The binder covers a patch near the target's N-terminus, where a short stretch of strand runs into a loop with exposed hydrophobic side chains, flanked by neighbouring loops. The target is the anaerobic ribonucleoside-triphosphate reductase-activating protein from Straboviridae, and the binder is a helical miniprotein of 94 residues. Every structure and effect described here comes from prediction, with no binding measured.

Target sequence: MNFDRIYNMDVVNGKGIRVVLFVTGCNHKCDGCYNKSTWNPRNGKPYTEETENELIRLLSNPHVDGLTLTGGDPFYRTNHPVLLKLLQRVRNELPGKNVWVWTGYTLEALQSDTERCKLLPFIDVLIDGKYEKIYRLRNRFAVRTISD

Starting binder: SLEAELAGRYGGLTSPRELLRAVVRDLEEGRRPALLYFLLQIRKAYPGLSLEELRDAAANSVDDMARERGRSEEERARIMAAFDDVFEYFARNQ

Folding the sequences together gives this model.
């Protein structure tokens, strides 16, 4: 997996203060995507164990509410297996931090995918289908959407 | 007061993205008001942040908006240099 950038603190890519990982690799080629360079999975920097350790360190700041995964697509074929390991680690080491994910996949497509569905239990808020819906996945008491 | 004047100008903006577009525009033109207002809003929402943490949060938001607006690496460097000048003014007046 490769990534474009990490924001150590951010106030616009989710609720509260975020650590944001911008991955590379996307199949969706969204209209209006401002970062078309993130579509190529070979662009950016290699994601390593050191990268993951730094993300955990940044997330440990008590002012940070959680992790946001965006950029290309977190569910792109080279990304989701690596991100599954990251999300498991966040759950185990930092259980109070929430997880927000932007994707071009629909929730229904992810639920039907035998590998990608493995990430869903670790995601608190999913923005799917070109940002048309918001789903609360982790607690399952309510699903909130931007549109119906 | 400065905050009241800024709220009069920018308080009608209903989303952080609208305000950030104004911030990028101000920084490109060598102006301060939109970024000063944005910094005050972050501080109001998160009063426990250190000055360095406030700087990081604002700087990342500006960089992200400049990328969204299609600014080149060179253009973003100039925007962030202007950001640094305004942030130093803000920090000095706290």
């Amino acid at each position: 997996m490769n990534f474009d950038r990490i924001y150590n603190m951010d106030v616009v890519n989710g609720k509260g203060i975020r650590v944001v990982l911008f991955v590379t690799g996307c199949n969706h080629k969204c209209d209006g995507c401002y970062n078309k360079s993130t579509w190529n999975p070979r662009n950016g920097k290699p994601y390593t164990e050191e990268t993951e350790n730094e993300l955990i360190r940044l997330l440990s700041n008590p002012h940070v509410d959680g992790l946001t995964l965006t950029g290309g697509d977190p569910f792109y074929r080279t990304n989701h297996p690596v991100l599954l390991k990251l999300l498991q680690r966040v759950r185990n080491e930092l259980p109070g931090k929430n997880v927000w994910v932007w994707t071009g996949y629909t929730l229904e497509a992810l639920q039907s995918d035998t590998e990608r569905c493995k990430l869903l239990p670790f995601i608190d808020v999913l923005i799917d289908g070109k940002y048309e819906k918001i789903y609360r996945l982790r607690n399952r008491f309510a699903v909130r959407t931007i549109s119906d | 007061s400065l905050e009241a004047e800024l709220a009069g100008r920018y308080g009608g903006l209903t989303s952080p993205r609208e305000l950030l577009r104004a911030v990028v525009r101000d920084l490109e033109e060598g102006r301060r008001p939109a970024l000063l207002y944005f910094l005050l809003q972050i501080r109001k929402a998160y009063p426990g942040l250190s000055l360095e943490e406030l700087r990081d949060a604002a700087a990342n938001s500006v960089d992200d908006m400049a990328r969204e607006r299609g600014r080149s690496e060179e253009e973003r460097a100039r925007i962030m240099a202007a950001f640094d000048d305004v942030f130093e003014y803000f920090a000095r007046n706290q």

Each step alters the binder and is compared with the reference, meaning the best design so far.

## Step 1: Asp64 to Glu

Binder Asp64, in helix 4, forms a salt bridge with target Arg5, hydrogen bonds with Tyr7, Asn13 and Tyr34, and lies near the like-charged Asp10. With Glu here the modelled interface improves, and this becomes the reference.

Glu keeps the salt bridge, adds packing against target Val12, Phe22 and Tyr34, and no longer crowds Asp10, which probably outweighs losing the Asn13 bond. Elsewhere, binder Ser61 gains a hydrogen bond to the target's Val11 backbone, while binder Arg67 loses its salt bridge to Asp4.

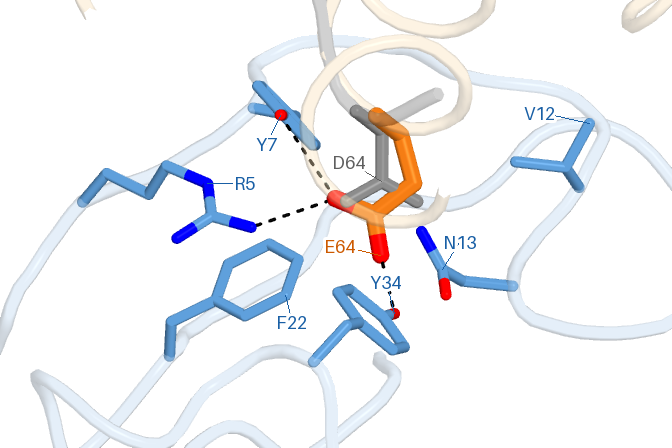
Asp64 to Glu, with the old side chain gray, the new one orange, and target residues including Arg5, Tyr7 and Tyr34 blue. Here and below, any dashes link polar atoms that lie close in one sampled model; the discussion ignores those that don't recur across predictions.

## Step 2: Gly48 to Ala, Asn60 to Asp

The backbone of binder Gly48, in a loop, hydrogen bonds to target His63. Asn60, in helix 4, rests against target Tyr7 and bonds to Asn8 and the Met9 backbone. The modelled interface deteriorates sharply, and the reference stands.

The variant has no reliable placement on the target. Ala may strain the loop, and Asp lacks Asn's side-chain hydrogen bond donor, but either change could be responsible.

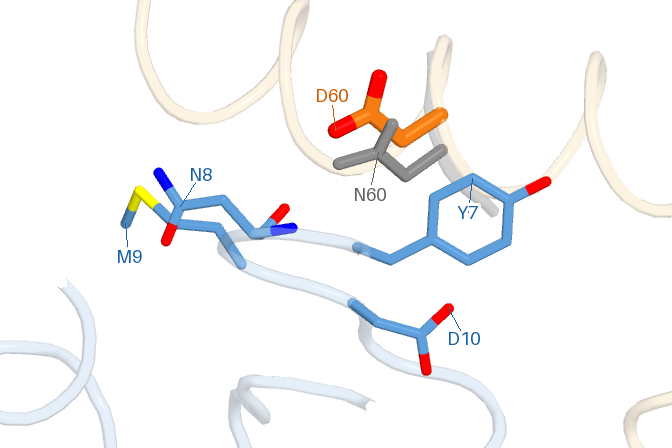
Asn60 to Asp beside target Tyr7, Asn8, Met9 and Asp10.

## Step 3: Glu64 to Asp, Arg67 to Met

Binder Glu64 reaches target Arg5, Tyr7, Val12, Phe22 and Tyr34, while Arg67, a turn further along, lies against Tyr34 and the like-charged Arg5. A large deterioration of the modelled interface follows, so both changes are dropped.

Asp retains only the salt bridge and Tyr7 packing, and Met touches only Arg5. Undoing step 1 plausibly contributes, and removing the charge repulsion does not compensate.

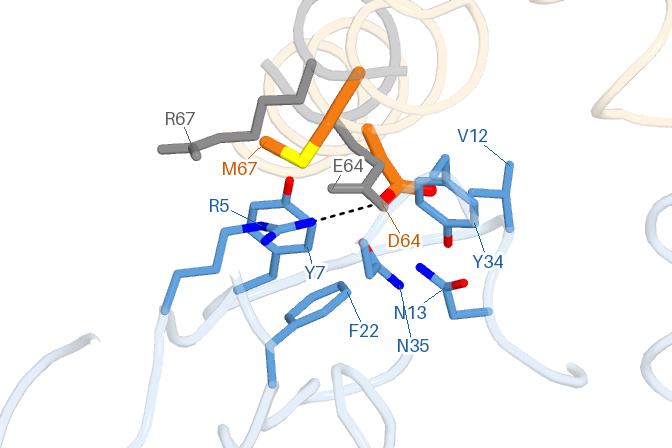
Glu64 to Asp and Arg67 to Met, with target Arg5, Tyr7 and Tyr34.

## Step 4: Ser61 to Asn, Glu68 to Leu

In helix 4, binder Ser61 hydrogen bonds to the target's Val11 backbone and Glu68 leans on target Tyr34. This pair makes the modelled interface deteriorate severely and is discarded.

The prediction cannot settle on a bound arrangement. Asn may be too large so close to the target backbone, though Leu could also be at fault.

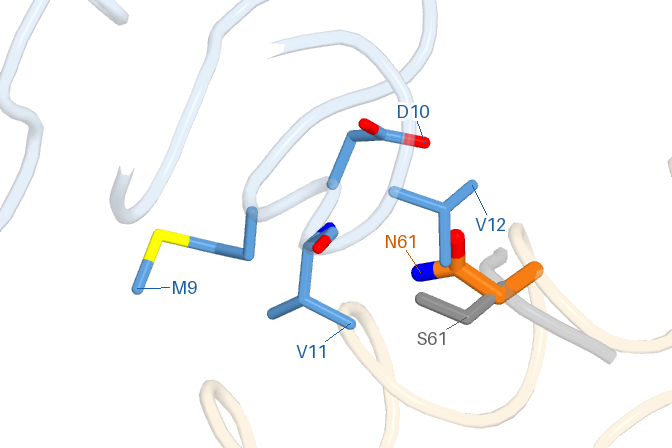
Ser61 to Asn near the target loop from Met9 to Val12.

## Step 5: Met80 to Gln

Binder Met80, in helix 5, has no lasting contact with the target. The modelled interface improves, and Gln80 joins the reference.

Gln makes no steady contact either, so the contacts do not explain the gain.

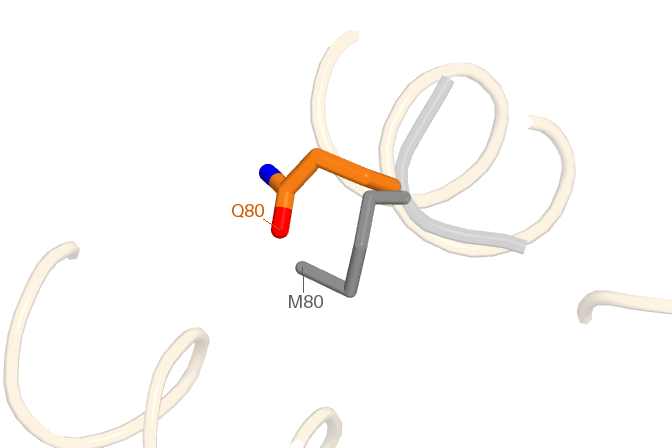
Met80 to Gln, with no target residue close enough to draw.

## Step 6: Asp56 to Ser

Binder Asp56, in helix 4, touches target Asn8 and hydrogen bonds to it. The modelled interface is essentially unchanged, and the reference keeps Asp.

Ser preserves the hydrogen bond, suggesting that the charge is dispensable. Binder Tyr46 gains a bond to target Asp65, while some packing on target Gly16 and Val12 disappears.

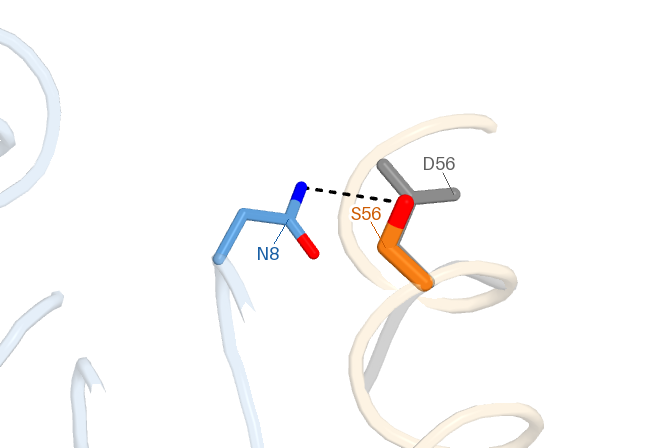
Asp56 to Ser next to target Asn8.

## Step 7: Leu49 to Arg

Binder Leu49, in the loop before helix 4, nestles against target Ile17 and His63. Arg causes the modelled interface to deteriorate greatly and is not kept.

No trustworthy complex emerges. A long, charged side chain is probably a poor substitute in this hydrophobic contact.

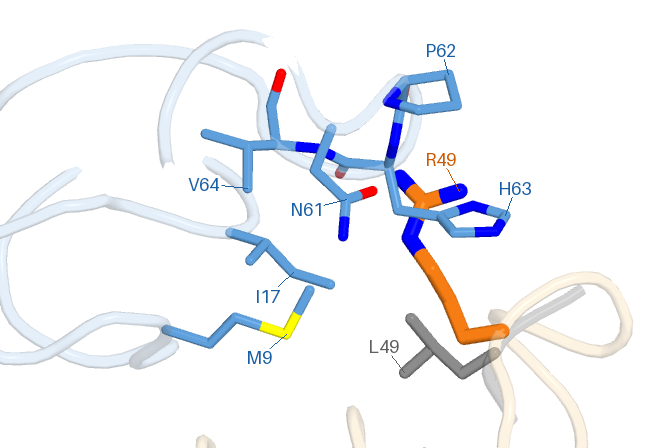
Leu49 to Arg, with the variant laid onto the earlier design's pose, near target Met9, Ile17 and His63.

## Step 8: Ser61 to Asp, Glu64 to Thr

Binder Ser61 meets target Val11 and Val12, and Glu64 spans the surface from Arg5 to Tyr34. Together these changes make the modelled interface deteriorate badly, leaving the reference in place.

The binder's position becomes uncertain. Asp brings negative charge toward target Asp10, and branched Thr is less comfortable in a helix; either might matter.

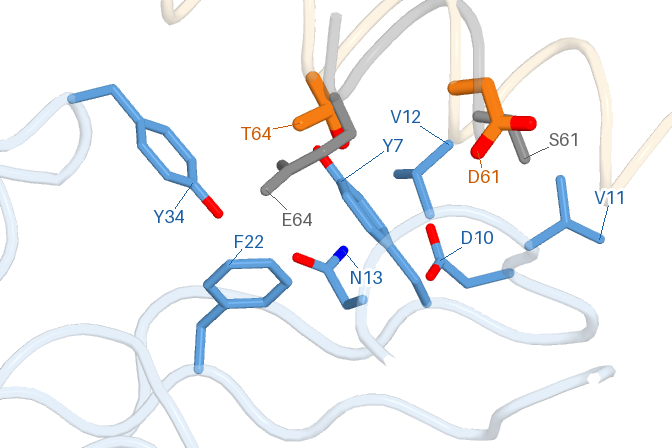
Ser61 to Asp and Glu64 to Thr, with target Tyr7, Asp10, Val11 and Val12.

## Step 9: Tyr46 to Met, Ser61 to Trp

Binder Tyr46, in a loop, covers target Gly16 and Ile17, while Ser61 sits against Val11 and Val12. The modelled interface deteriorates by a wide margin, and neither change survives.

The variant finds no dependable docking. Trp may not fit where Ser does, but the loss of Tyr46 clouds that reading.

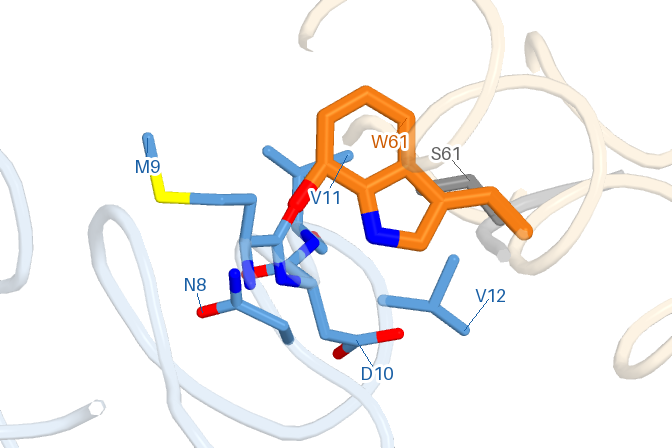
Ser61 to Trp beside target Asn8 through Val12.

## Step 10: Glu64 to Met, Arg67 to Leu

Binder Glu64 makes polar bonds with target Arg5, Tyr7 and Tyr34, and Arg67 touches Arg5 and Tyr34. The result is a steep deterioration of the modelled interface, so the reference holds.

No convincing bound structure is predicted. Two hydrophobic side chains may leave the target's polar groups here without partners.

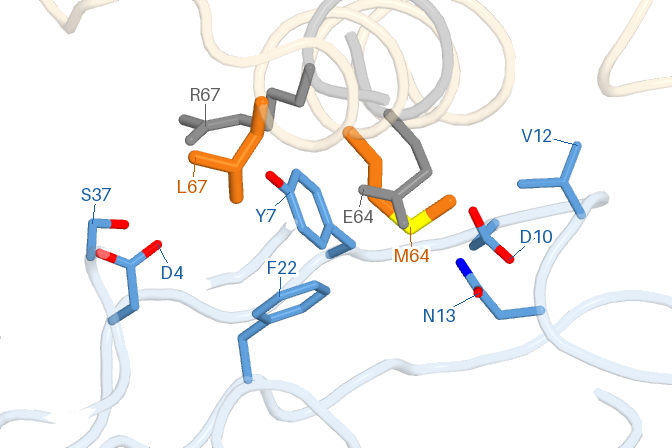
Glu64 to Met and Arg67 to Leu, with target Asp4, Tyr7, Asp10 and Asn13.

## Step 11: Glu5 to Gln

Binder Glu5, in helix 1, makes no steady target contact. The modelled interface stays about level, and the change is not adopted.

Gln also stays clear of the target, consistent with this charge mattering little.

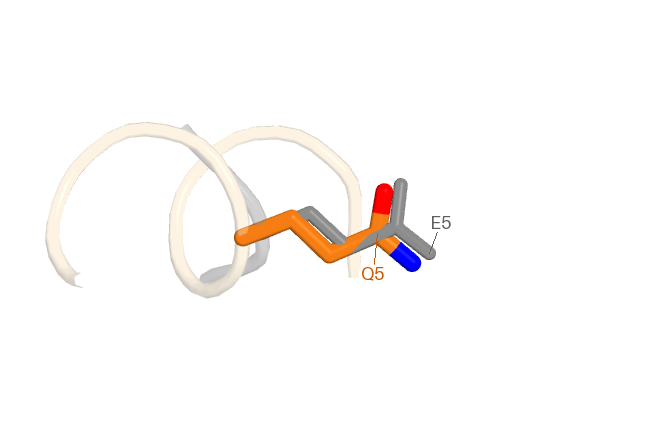
Glu5 to Gln, with no target residue within drawing range.

## Step 12: Arg17 to Met

Binder Arg17, in helix 2, hydrogen bonds to the backbone of target Val12. With Met the modelled interface deteriorates heavily, and Arg stays.

Met holds no steady contact and the binder shifts. Binder Phe38 leaves target Val11, and Asp56 trades Asn8 for Met9. The Arg17 bond, which Met's side chain cannot make, appears to help fix the orientation.

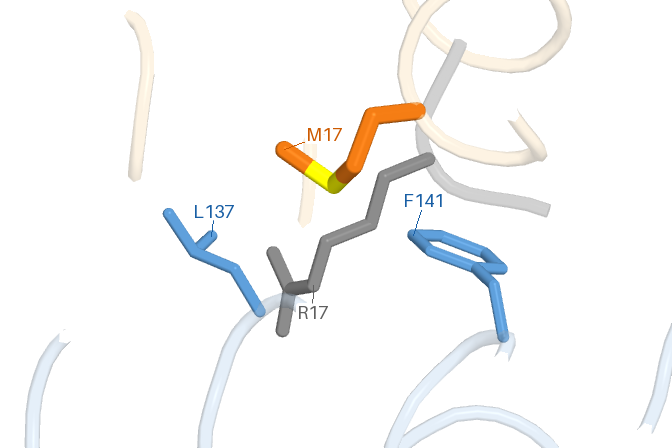
Arg17 to Met, with the old binder laid onto the new pose, near target Leu137 and Phe141.

## Step 13: Asp56 to Ser, Glu64 to Ser

Binder Asp56 bonds to target Asn8, and Glu64 has its Arg5 salt bridge and broad packing. The modelled interface improves, and both serines enter the reference.

Ser56 only grazes target Asn8 and Met9. Ser64 touches Tyr7 and hydrogen bonds to Asn13, while binder Arg17 and Asp63 gain packing on Val12 and Tyr7 respectively. Ser56 alone is neutral in step 6, which points to Ser64 or the combination. A small polar residue may let its neighbours settle closer, and the salt bridge is evidently dispensable.

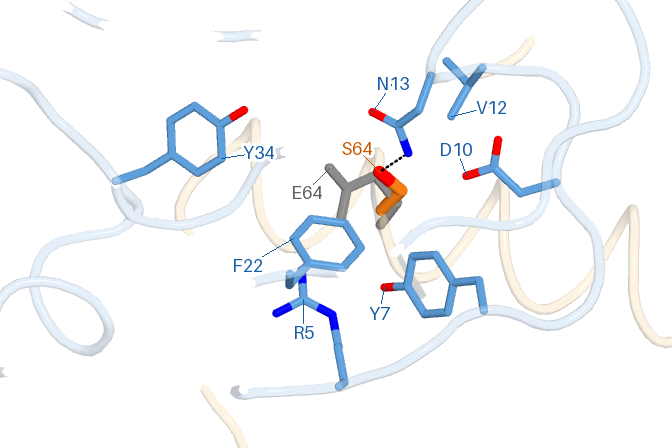
Glu64 to Ser among target Arg5, Tyr7, Asn13 and Tyr34.

## Step 14: Tyr46 to Asn

Binder Tyr46 now touches just target Ile17. The modelled interface deteriorates markedly, and the reference keeps Tyr.

Asn still reaches Ile17, but the binder loses hydrogen bonds from Gly48 to target His63 and from Asn60 to Asn8, plus Asp63's packing on Tyr7. The smaller residue seems to unsettle how this design sits.

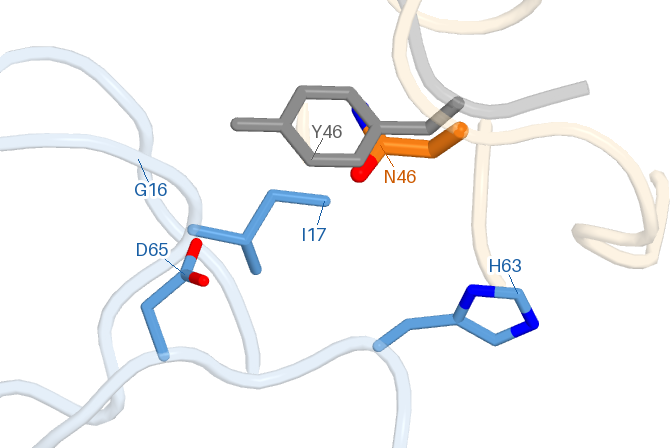
Tyr46 to Asn near target Gly16, Ile17, His63 and Asp65.

## Step 15: Leu20 to Ala, Tyr46 to Asn

Binder Leu20, in helix 2, presses on target Val12, and Tyr46 on Ile17. This time the modelled interface improves, and both changes are kept.

Asn46 maintains the Ile17 contact. Ala20 only brushes Val12, but binder Pro16 and Met65 now pack against target Val11 and Val12 respectively. Comparison with step 14 shows that Ala20 makes the difference, perhaps by letting the valine loop sit deeper. Ala20 is untested with Tyr46, so Asn's own value is unknown.

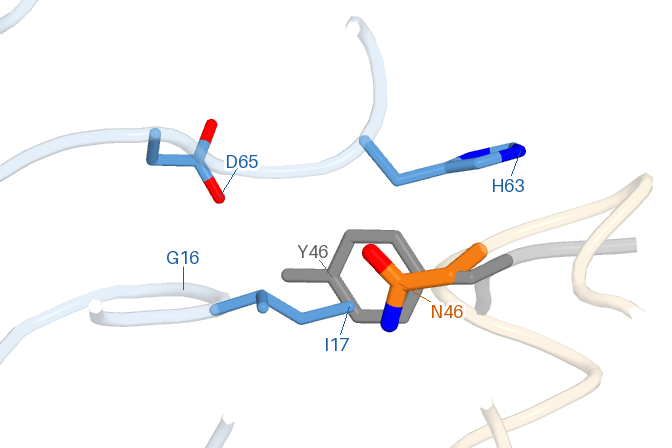
Tyr46 to Asn in the Ala20 variant, with target Gly16, Ile17, His63 and Asp65.

## What the target wants

The best design comes from step 15 and carries Ala20, Asn46, Ser56, Ser64 and Gln80. Its modelled interface is confidently predicted and greatly improved over the start.

Final binder: SLEAELAGRYGGLTSPRELARAVVRDLEEGRRPALLYFLLQIRKANPGLSLEELRSAAANSVDSMARERGRSEEERARIQAAFDDVFEYFARNQ

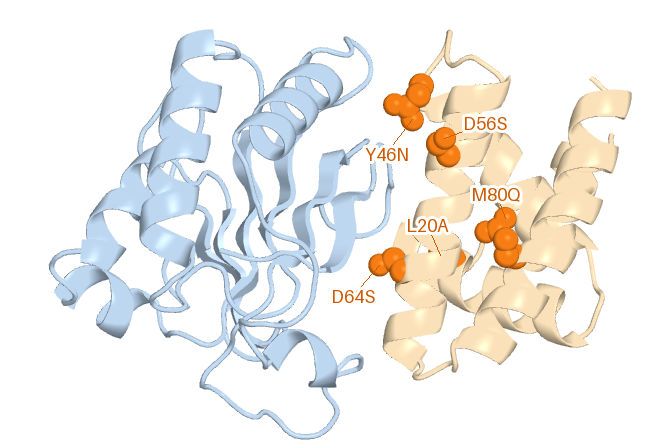
The final complex, with the target pale blue, the binder pale orange, and side chains that differ from the start as orange spheres.

The predictions favor a hydrophobic cradle for target Val11 and Val12, supplied by binder Pro16, Phe38, Ile42 and Met65, with a small residue at 20. Around it, binder Arg17, Asn60 and Ser61 hydrogen bond to the target loop's backbone. Position 64 does best with small, polar Ser facing target Tyr7 and Asn13, alongside Ser56. At one edge, binder Leu49 supplies hydrophobic packing on target Ile17 and His63, and the Gly48 backbone bonds to His63. At the other, binder Arg67 and Glu68 rest on target Tyr34.

The predictions disfavor putting charge at binder position 49, removing the hydrogen bond donor at 17, and using Asn46 while Leu20 remains. Larger residues at 61, hydrophobic replacements at 64, 67 and 68, and Ala48 or Asp60 also look risky, though they fare badly only in pairs and none can be blamed alone.